Substitutions in a minibinder designed against bis(5'-adenosyl)-triphosphatase

The target was bis(5'-adenosyl)-triphosphatase from Mesangiospermae.

Target sequence: MDTVAGSKYRFGPHEIDERQVFRTSPLSFAIVNIRHTRPGHVLVCPKRLVKRFADLSPDETSDLWIMAKEIGARVEQYHRASSLTFTIQDGPHSGQTVPHVHVHIVPRRKEDFENNDNNKGMMNAKNETLDLDIERKDRTMEEMAQEAKEYRALFS

Starting binder sequence: SPASPAETRELVEELRASDLDEEKAEAFIALVEDIGGFSVDELELMLDDTPRELEELFLAMYRYAKEGGDADEVRRALAEQ

Here is the predicted structure of the unmutated complex.
Amino acid sequence: MDTVAGSKYRFGPHEIDERQVFRTSPLSFAIVNIRHTRPGHVLVCPKRLVKRFADLSPDETSDLWIMAKEIGARVEQYHRASSLTFTIQDGPHSGQTVPHVHVHIVPRRKEDFENNDNNKGMMNAKNETLDLDIERKDRTMEEMAQEAKEYRALFS
Amino acid sequence: SPASPAETRELVEELRASDLDEEKAEAFIALVEDIGGFSVDELELMLDDTPRELEELFLAMYRYAKEGGDADEVRRALAEQ
């Protein structure tokens, strides 16, 4: 079957430029995000376009999480974080808007409350609302390619 | 002020009738009907996955459901795509 001028990788309906891809395995691939509101937030996807987590094969499930484990350790260290969140949003009431299983990997660290007067009277670290003031700008392909190159180096 | 149940039902009907694909329509309906069921972290991830052209619609729905925003803001954003 002829694959006309397309990327080897898809994320749901989106074609993924190989310059965004920083790691592959037999059944999975990893990409940098088009938006970058949290440093080191990356995605791990099965190569097969499978919508729901329960529809992964056992081999796909293992391959996906082994890749997530390897990537998580490296981006945590690279970004000098101390914790990781690994999340799959599976289904509409969990906020899934892309019909393709993917693991979000987010490096985390303790927020510095001593240096931020906005948090001085608060007992929890979690904001209850979205921060509507931050700029959520799409990155250029050049910016994404540079980040992907940096992450590829973590495996050499 | 809190979103009225009647106005929320109208917005849900409009989302169902829209040109949005089924997956996005279902997720956006969940957002307007059940904003309290999402943590802020879940909303951030949902927004990060949302295409740029639908960002204004997402934020309008968030303001409507969470912050007492105007349903007409959602309608205008939906009409734009």
């Amino acid at each position: 079957m002829d694959t006309v001028a397309g990327s080897k990788y898809r994320f749901g309906p989106h074609e993924i430029d190989e310059r965004q891809v920083f790691r592959t395995s037999p059944l999975s691939f990893a990409i940098v995000n088009i938006r970058h509101t949290r440093p080191g937030h990356v995605l791990v996807c099965p190569k097969r376009l499978v919508k729901r987590f329960a529809d992964l094969s056992p081999d796909e499930t293992s391959d996906l999480w082994i890749m997530a484990k390897e990537i998580g350790a490296r981006v945590e260290q690279y970004h000098r974080a101390s914790s990781l969140t690994f999340t799959i949003q599976d289904g509409p009431h969990s906020g899934q808007t892309v019909p393709h299983v993917h693991v979000h990997i987010v490096p985390r660290r303790k927020e510095d409350f001593e240096n931020n007067d906005n948090n001085k009277g608060m007992m929890n670290a979690k904001n209850e609302t979205l921060d509507l003031d931050i700029e959520r700008k799409d990155r250029t392909m050049e910016e994404m390619a540079q980040e992907a190159k940096e992450y590829r180096a973590l495996f050499s | 002020s809190p979103a009225s149940p009647a106005e929320t039902r109208e917005l849900v009907e409009e989302l169902r009738a829209s040109d949005l694909d089924e997956e996005k329509a279902e997720a956006f309906i969940a957002l307007v009907e059940d904003i309290g069921g999402f943590s802020v972290d879940e909303l951030e991830l949902m927004l990060d996955d949302t295409p740029r052209e639908l960002e204004e619609l997402f934020l309008a729905m968030y303001r409507y459901a969470k912050e007492g925003g105007d349903a007409d803001e959602v309608r205008r954003a939906l009409a734009e795509q």

All structures and binding outcomes here were computed, and none was measured.

Step 1 made F58L in the starting binder, the first reference. F58, in helix 4, only grazed target L130. From what the model said, F58L likely diminished binding greatly. The variant had no reliable placement on the target. So faint a contact does not explain this, though the ring may have supported the binder's own fold.

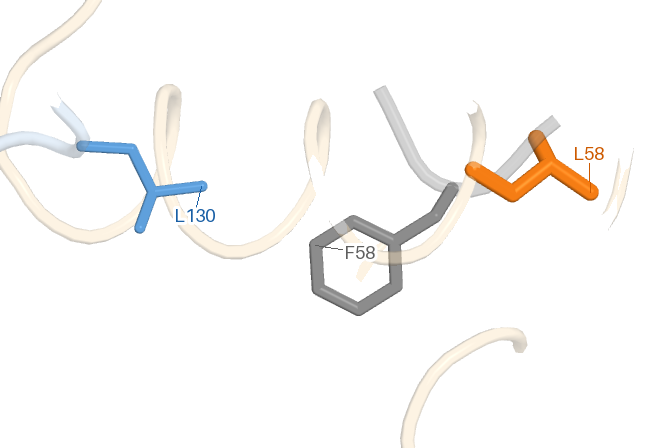
F58L overlaid on the earlier pose near target L130, with the old side chain gray, the new one orange and target residues blue. The close-ups each come from a single predicted structure, whose polar contacts are dashed; the text goes by what most predictions agree on, which may be fewer bonds.

Step 2 made V40Q/R52Y/L59I. Binder V40, in helix 3, lay against target E128 and T129. In helix 4, binder R52 hydrogen-bonded to the target's R136 backbone, touched K137 and formed a salt bridge with D138, while L59 brushed L130 and L132. According to the structural model, the combination sharply decreased binding. Q40 shifted to target L130, I59 rested on L132, and Y52 kept only K137. Losing the arginine's polar contacts was a plausible cause, but was not isolated.

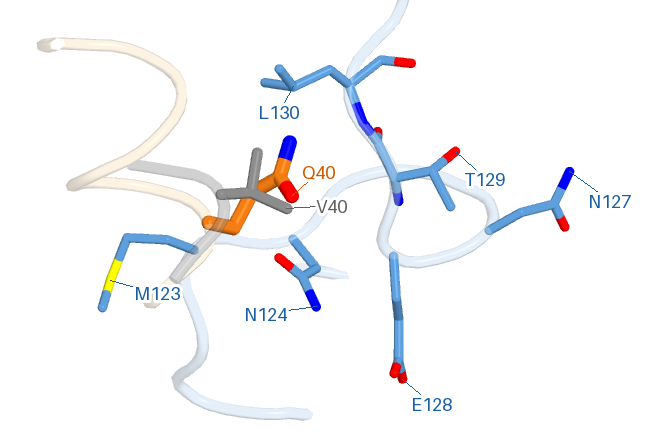
V40Q near target N127, E128, T129 and L130.

Step 3 made R52E alone, at the binder arginine that engaged target R136 to D138. R52E probably impaired binding severely, and no dependable complex emerged. A glutamate would be expected to repel target D138, which the arginine had attracted.

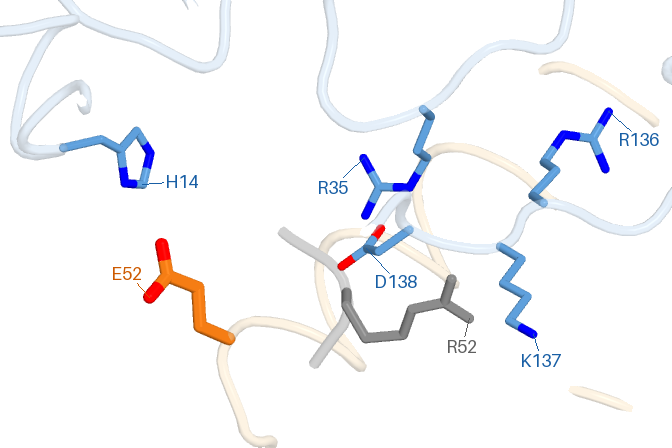
R52E overlaid on the earlier pose, with target R35, R136, K137 and D138.

Step 4 made K24A/D48Q/R52H. Binder K24, in helix 2, hydrogen-bonded to the target's T97 backbone, D48 in helix 3 leaned on H41, and R52 paired with D138. In the prediction, the set appeared detrimental to binding. A24 touched target P99, Q48 added N33 and a hydrogen bond to T37, and H52 hydrogen-bonded to R35 and D138. These gains perhaps could not replace the salt bridge and the backbone bonds of the old side chains.

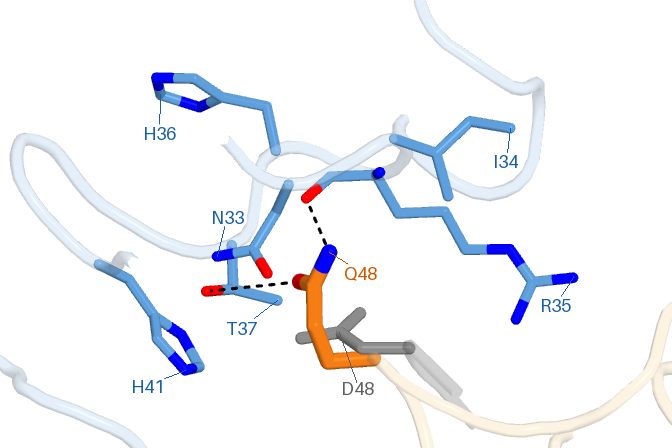
D48Q among target N33, R35, T37 and H41.

Step 5 made V40A, where the binder's valine met target E128 and T129. From what the model said, V40A likely had no real effect on binding, and the reference stayed. Alanine reached both residues too, suggesting that a small side chain sufficed.

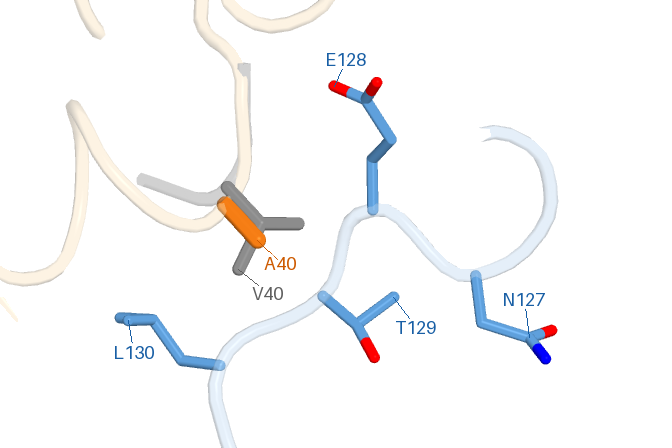
V40A beside target E128 and T129.

Step 6 made L43D in helix 3, where the leucine sat against target L130. According to the structural model, L43D greatly decreased binding, leaving no trustworthy pose. Pressing a charged carboxylate against a hydrophobic side chain was probably costly.

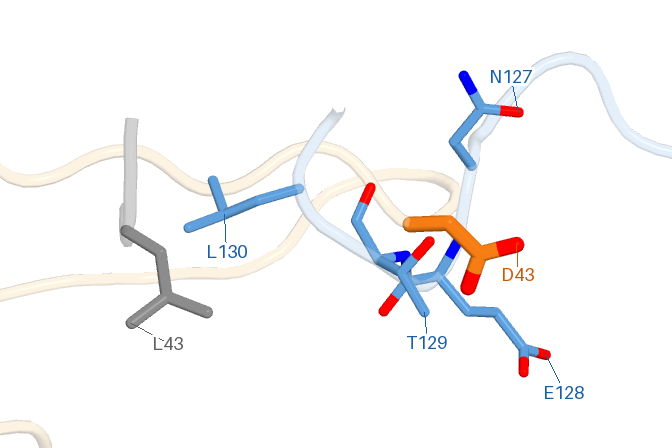
L43D overlaid on the earlier pose, with target N127 to L130.

Step 7 made E23W in helix 2. The glutamate touched target K51 and P99 and formed a salt bridge with K51. E23W probably improved binding, by the model's estimate, and the variant became the reference. W23 spread across target K51, R52, G91, P92, Q96, T97 and P99 and hydrogen-bonded to the Q96 backbone. Nearby, binder E26 gained a hydrogen bond to target H93. A broad ring apparently suited this proline-containing surface better than a charge pair did.

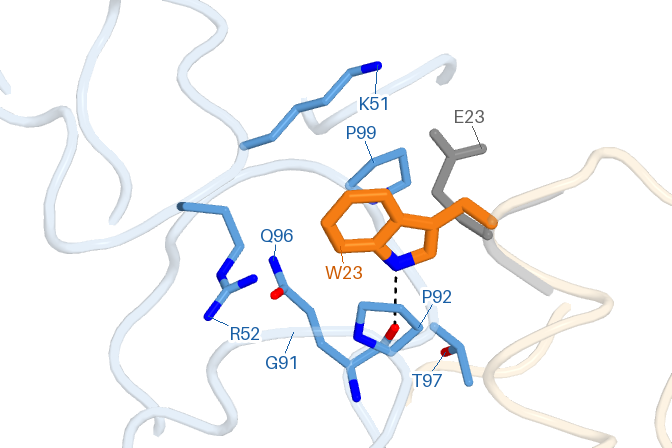
E23W with target K51, R52, G91, P92, Q96, T97 and P99.

Step 8 made D41S in helix 3, where the aspartate formed salt bridges with target R38 and R108. D41S appeared inconsequential for predicted binding and was not kept. S41 had no lasting target contact, but binder E44 switched from target R136 to R38, which may have compensated.

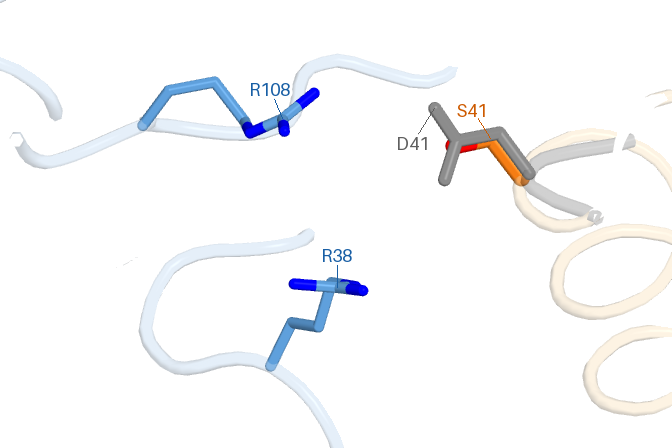
D41S near target R38 and R108.

Step 9 made K24Y, at the binder lysine bonded to the target's T97 backbone. From what the model said, K24Y likely diminished binding. Y24 lay against T97 without the hydrogen bond, and binder A27 lost touch with T97. The lysine's polar contact seemed to be worth more than ring packing.

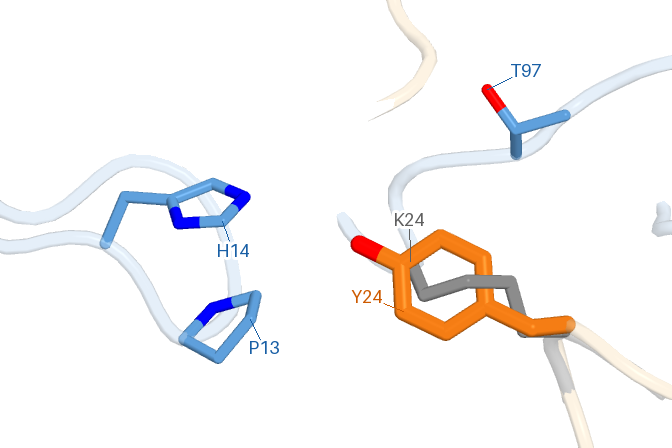
K24Y with target P13, H14 and T97.

Step 10 made L43M, again at the binder leucine facing target L130. According to the structural model, L43M left binding essentially unaffected, and leucine was retained. M43 made the same contact, suggesting that either flexible hydrophobic side chain could serve.

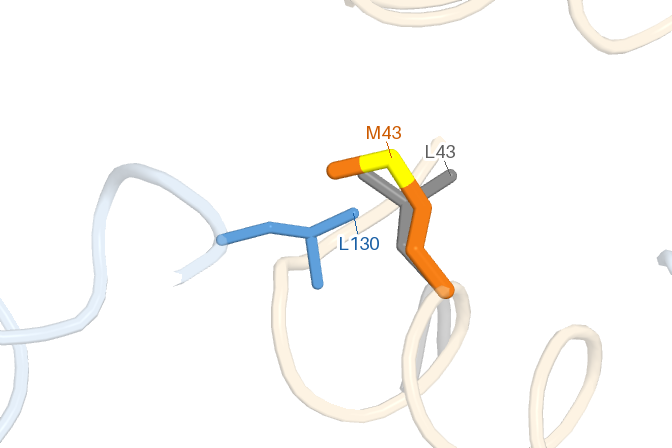
L43M next to target L130.

Step 11 made L43F/L47R/L59K. Binder L43 met target L130, L47 in helix 3 rested on R136 and bonded to R35 through its backbone, and L59 skimmed L132. The trio probably impaired binding in the model. F43 hardly reached target L130, and K59 lay on L132. R47 hydrogen-bonded to the target's D131 and L132 backbones but brought its positive charge close to R136. Either repulsion or poorer packing at L130 could have been responsible.

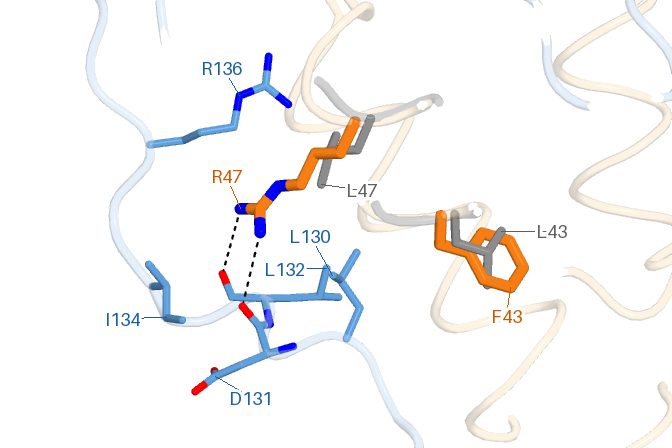
L47R and L43F with target L130, D131, L132 and R136.

Step 12 made W23Y, at the binder tryptophan spanning target K51, R52 and the G91 to P99 stretch. Computationally, W23Y appeared inconsequential for binding, and tryptophan stayed. Y23 held target K51, P92, Q96 and P99 but lacked the backbone hydrogen bond. Aromatic coverage of those residues therefore seemed to supply most of the benefit.

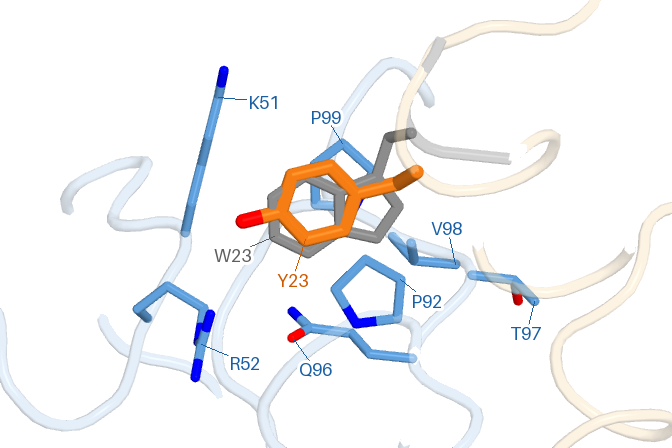
W23Y with target K51, P92, Q96 and P99.

Step 13 made A27L/V40A/M46L. Binder A27, in helix 2, contacted target P92 and T97, V40 contacted E128 to L130, and M46 in helix 3 lay on G95. From what the model said, these substitutions likely diminished binding drastically, and the binder could not be placed with confidence. V40A had been tolerated in the starting design, so suspicion fell on crowding by L27 or a poor fit of the branched L46.

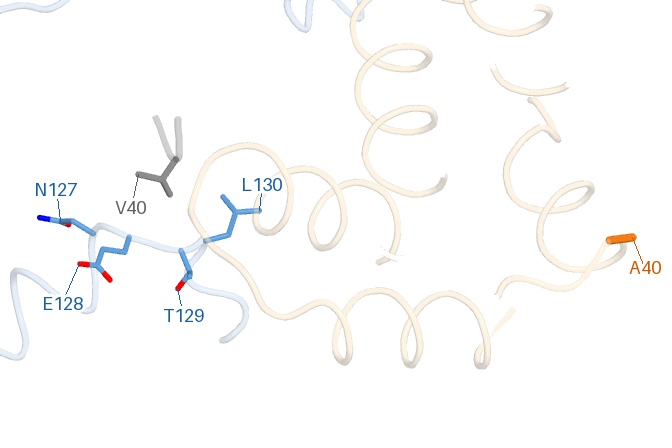
V40A overlaid on the earlier pose, with target N127 to L130.

Step 14 made K24Q/D48N/D49N. Binder K24 bonded to the target's T97 backbone, and the D48 backbone bonded to R35. D49, in helix 3, touched target V98 and hydrogen-bonded to H102 and H104. According to the structural model, the set decreased binding steeply, with no reliable complex. The target histidines may have needed a carboxylate partner, although the simultaneous changes left this unproven.

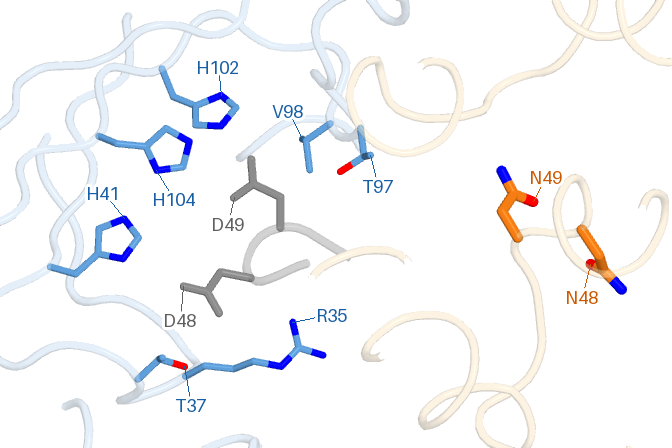
D49N and D48N overlaid on the earlier pose, with target R35, V98, H102 and H104.

Step 15 made M46Y/D48H/D49Y, at binder residues facing target G95, R35 and the H102 and H104 pair, respectively. The combination probably impaired binding severely, as the model found no convincing arrangement. The rings may have been too bulky for this region, and the carboxylate at binder position 49 was again missing.

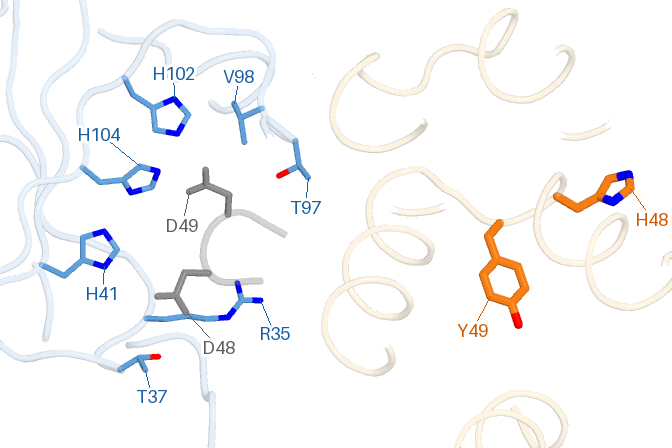
D49Y and D48H overlaid on the earlier pose, with target R35, H41, H102 and H104.

Step 16 made A30H/D48W/T50V. Binder A30, in helix 2, touched target H93, while D48 and the loop residue T50 bonded to R35 through their backbones. The set appeared detrimental to predicted binding. Both backbone bonds survived, H30 bonded to the target's H93 backbone, W48 covered T37, R38 and H41, and V50 reached T97. However, binder K24 and A27 lost target T97, so the added bulk may have disturbed the seating of helix 2.

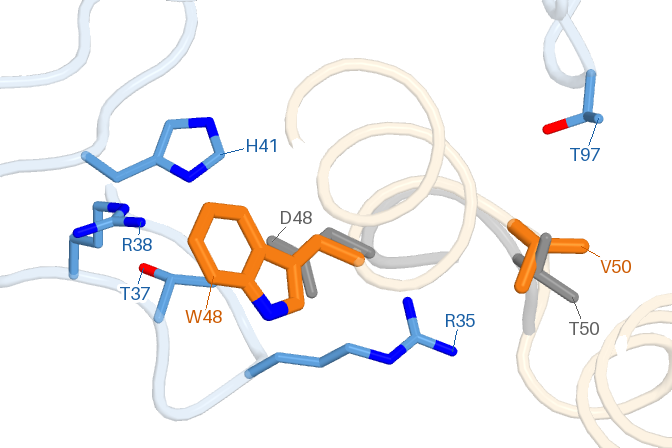
D48W and T50V with target R35, T37, R38, H41 and T97.

Step 17 made L45F/F58N/R63E. Binder L45, in helix 3, nestled against target T87 and H104, F58 grazed L130, and R63 in helix 4 lay on L132. From what the model said, the substitutions likely diminished binding greatly, and no credible pose remained. Replacing F58 had been enough for such a loss in step 1, so little could be inferred about the other changes.

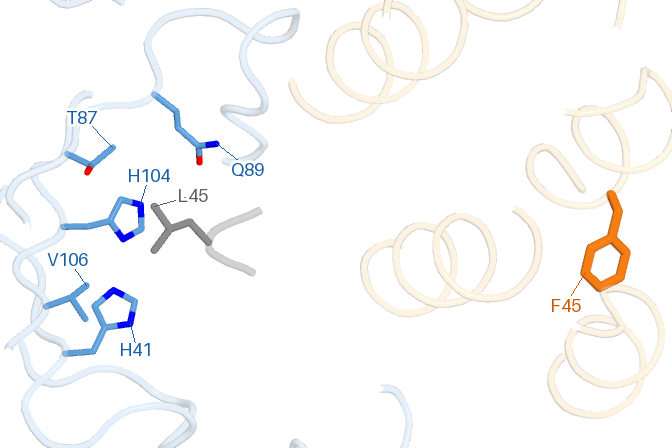
L45F overlaid on the earlier pose, with target T87, Q89 and H104.

Step 18 made A30S/E42D/P51D. Binder A30 touched target H93, E42 in helix 3 made a backbone hydrogen bond with Q89, and the loop residue P51 scarcely met R35. According to the structural model, the combination increased binding, and it became the reference. S30 and D42 preserved the old contacts, while D51 added a hydrogen bond to target H14. Binder E44 also traded target R136 for R38. The H14 bond was a plausible contributor, but no substitution was tested separately.

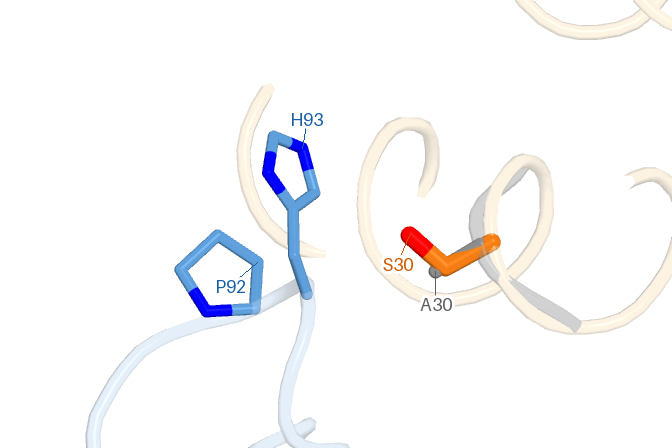
A30S beside target P92 and H93.

Step 19 made R52L. The binder arginine hydrogen-bonded to the target's R136 backbone and lay against D138. R52L probably impaired binding heavily in the prediction. L52 only brushed target R35 and R136, and binder V40 and L43 lost their hold on target E128 to L130. Leucine could not supply the side-chain hydrogen bond, which seemingly helped anchor this whole side of the interface.

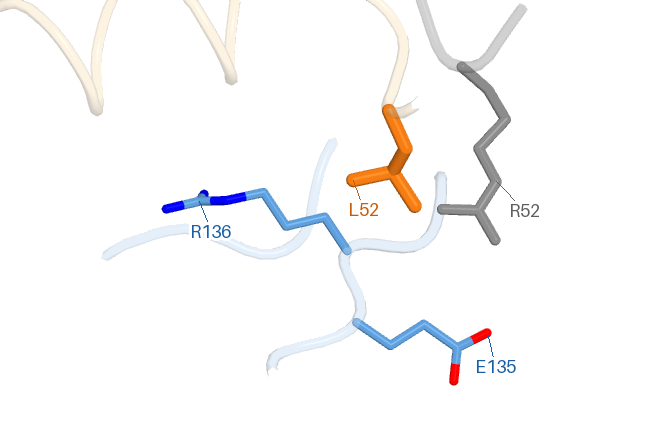
R52L with the earlier binder overlaid on the new pose, near target E135 and R136.

The best design overall was that of step 18, carrying E23W/A30S/E42D/P51D. It was predicted to bind far better than the starting design, with a confidently modelled interface.

Final binder sequence: SPASPAETRELVEELRASDLDEWKAEAFISLVEDIGGFSVDDLELMLDDTDRELEELFLAMYRYAKEGGDADEVRRALAEQ

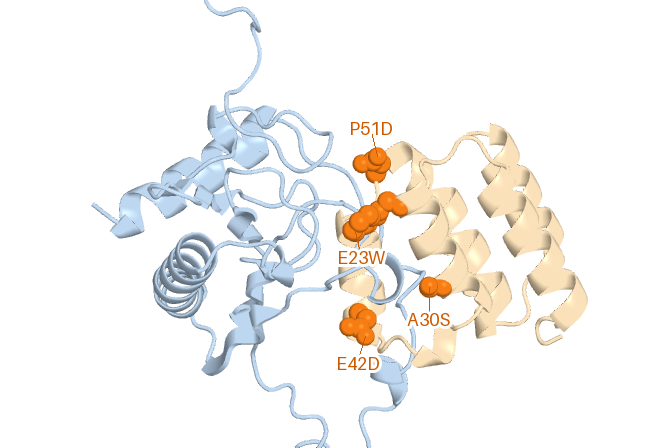
The final complex, with the target pale blue, the binder pale orange and side chains that differ from the start as orange spheres.

For this target, the predictions favored an aromatic residue, tryptophan or tyrosine, at binder position 23, covering target K51, P92, Q96 and P99. They favored lysine at 24 for the target's T97 backbone, leucine or methionine at 43 against L130, and arginine at 52 for the R136 backbone and D138. Binder F58 was also worth keeping despite its slight contact. Evidence from combined substitutions supported, less firmly, small residues at 27 and 30, aspartate at 49 for target H102 and H104, and aspartate at 51 for H14. Binder L45, M46, L47 and Y62 provided further packing but were never varied alone, whereas position 40 tolerated alanine and 41 tolerated serine.

The predictions argued against an aspartate facing target L130, against replacing binder R52 or F58, and, more tentatively, against bulky additions at binder positions 46 to 50. Extra contacts did not reliably improve predicted binding when established ones were lost along the way.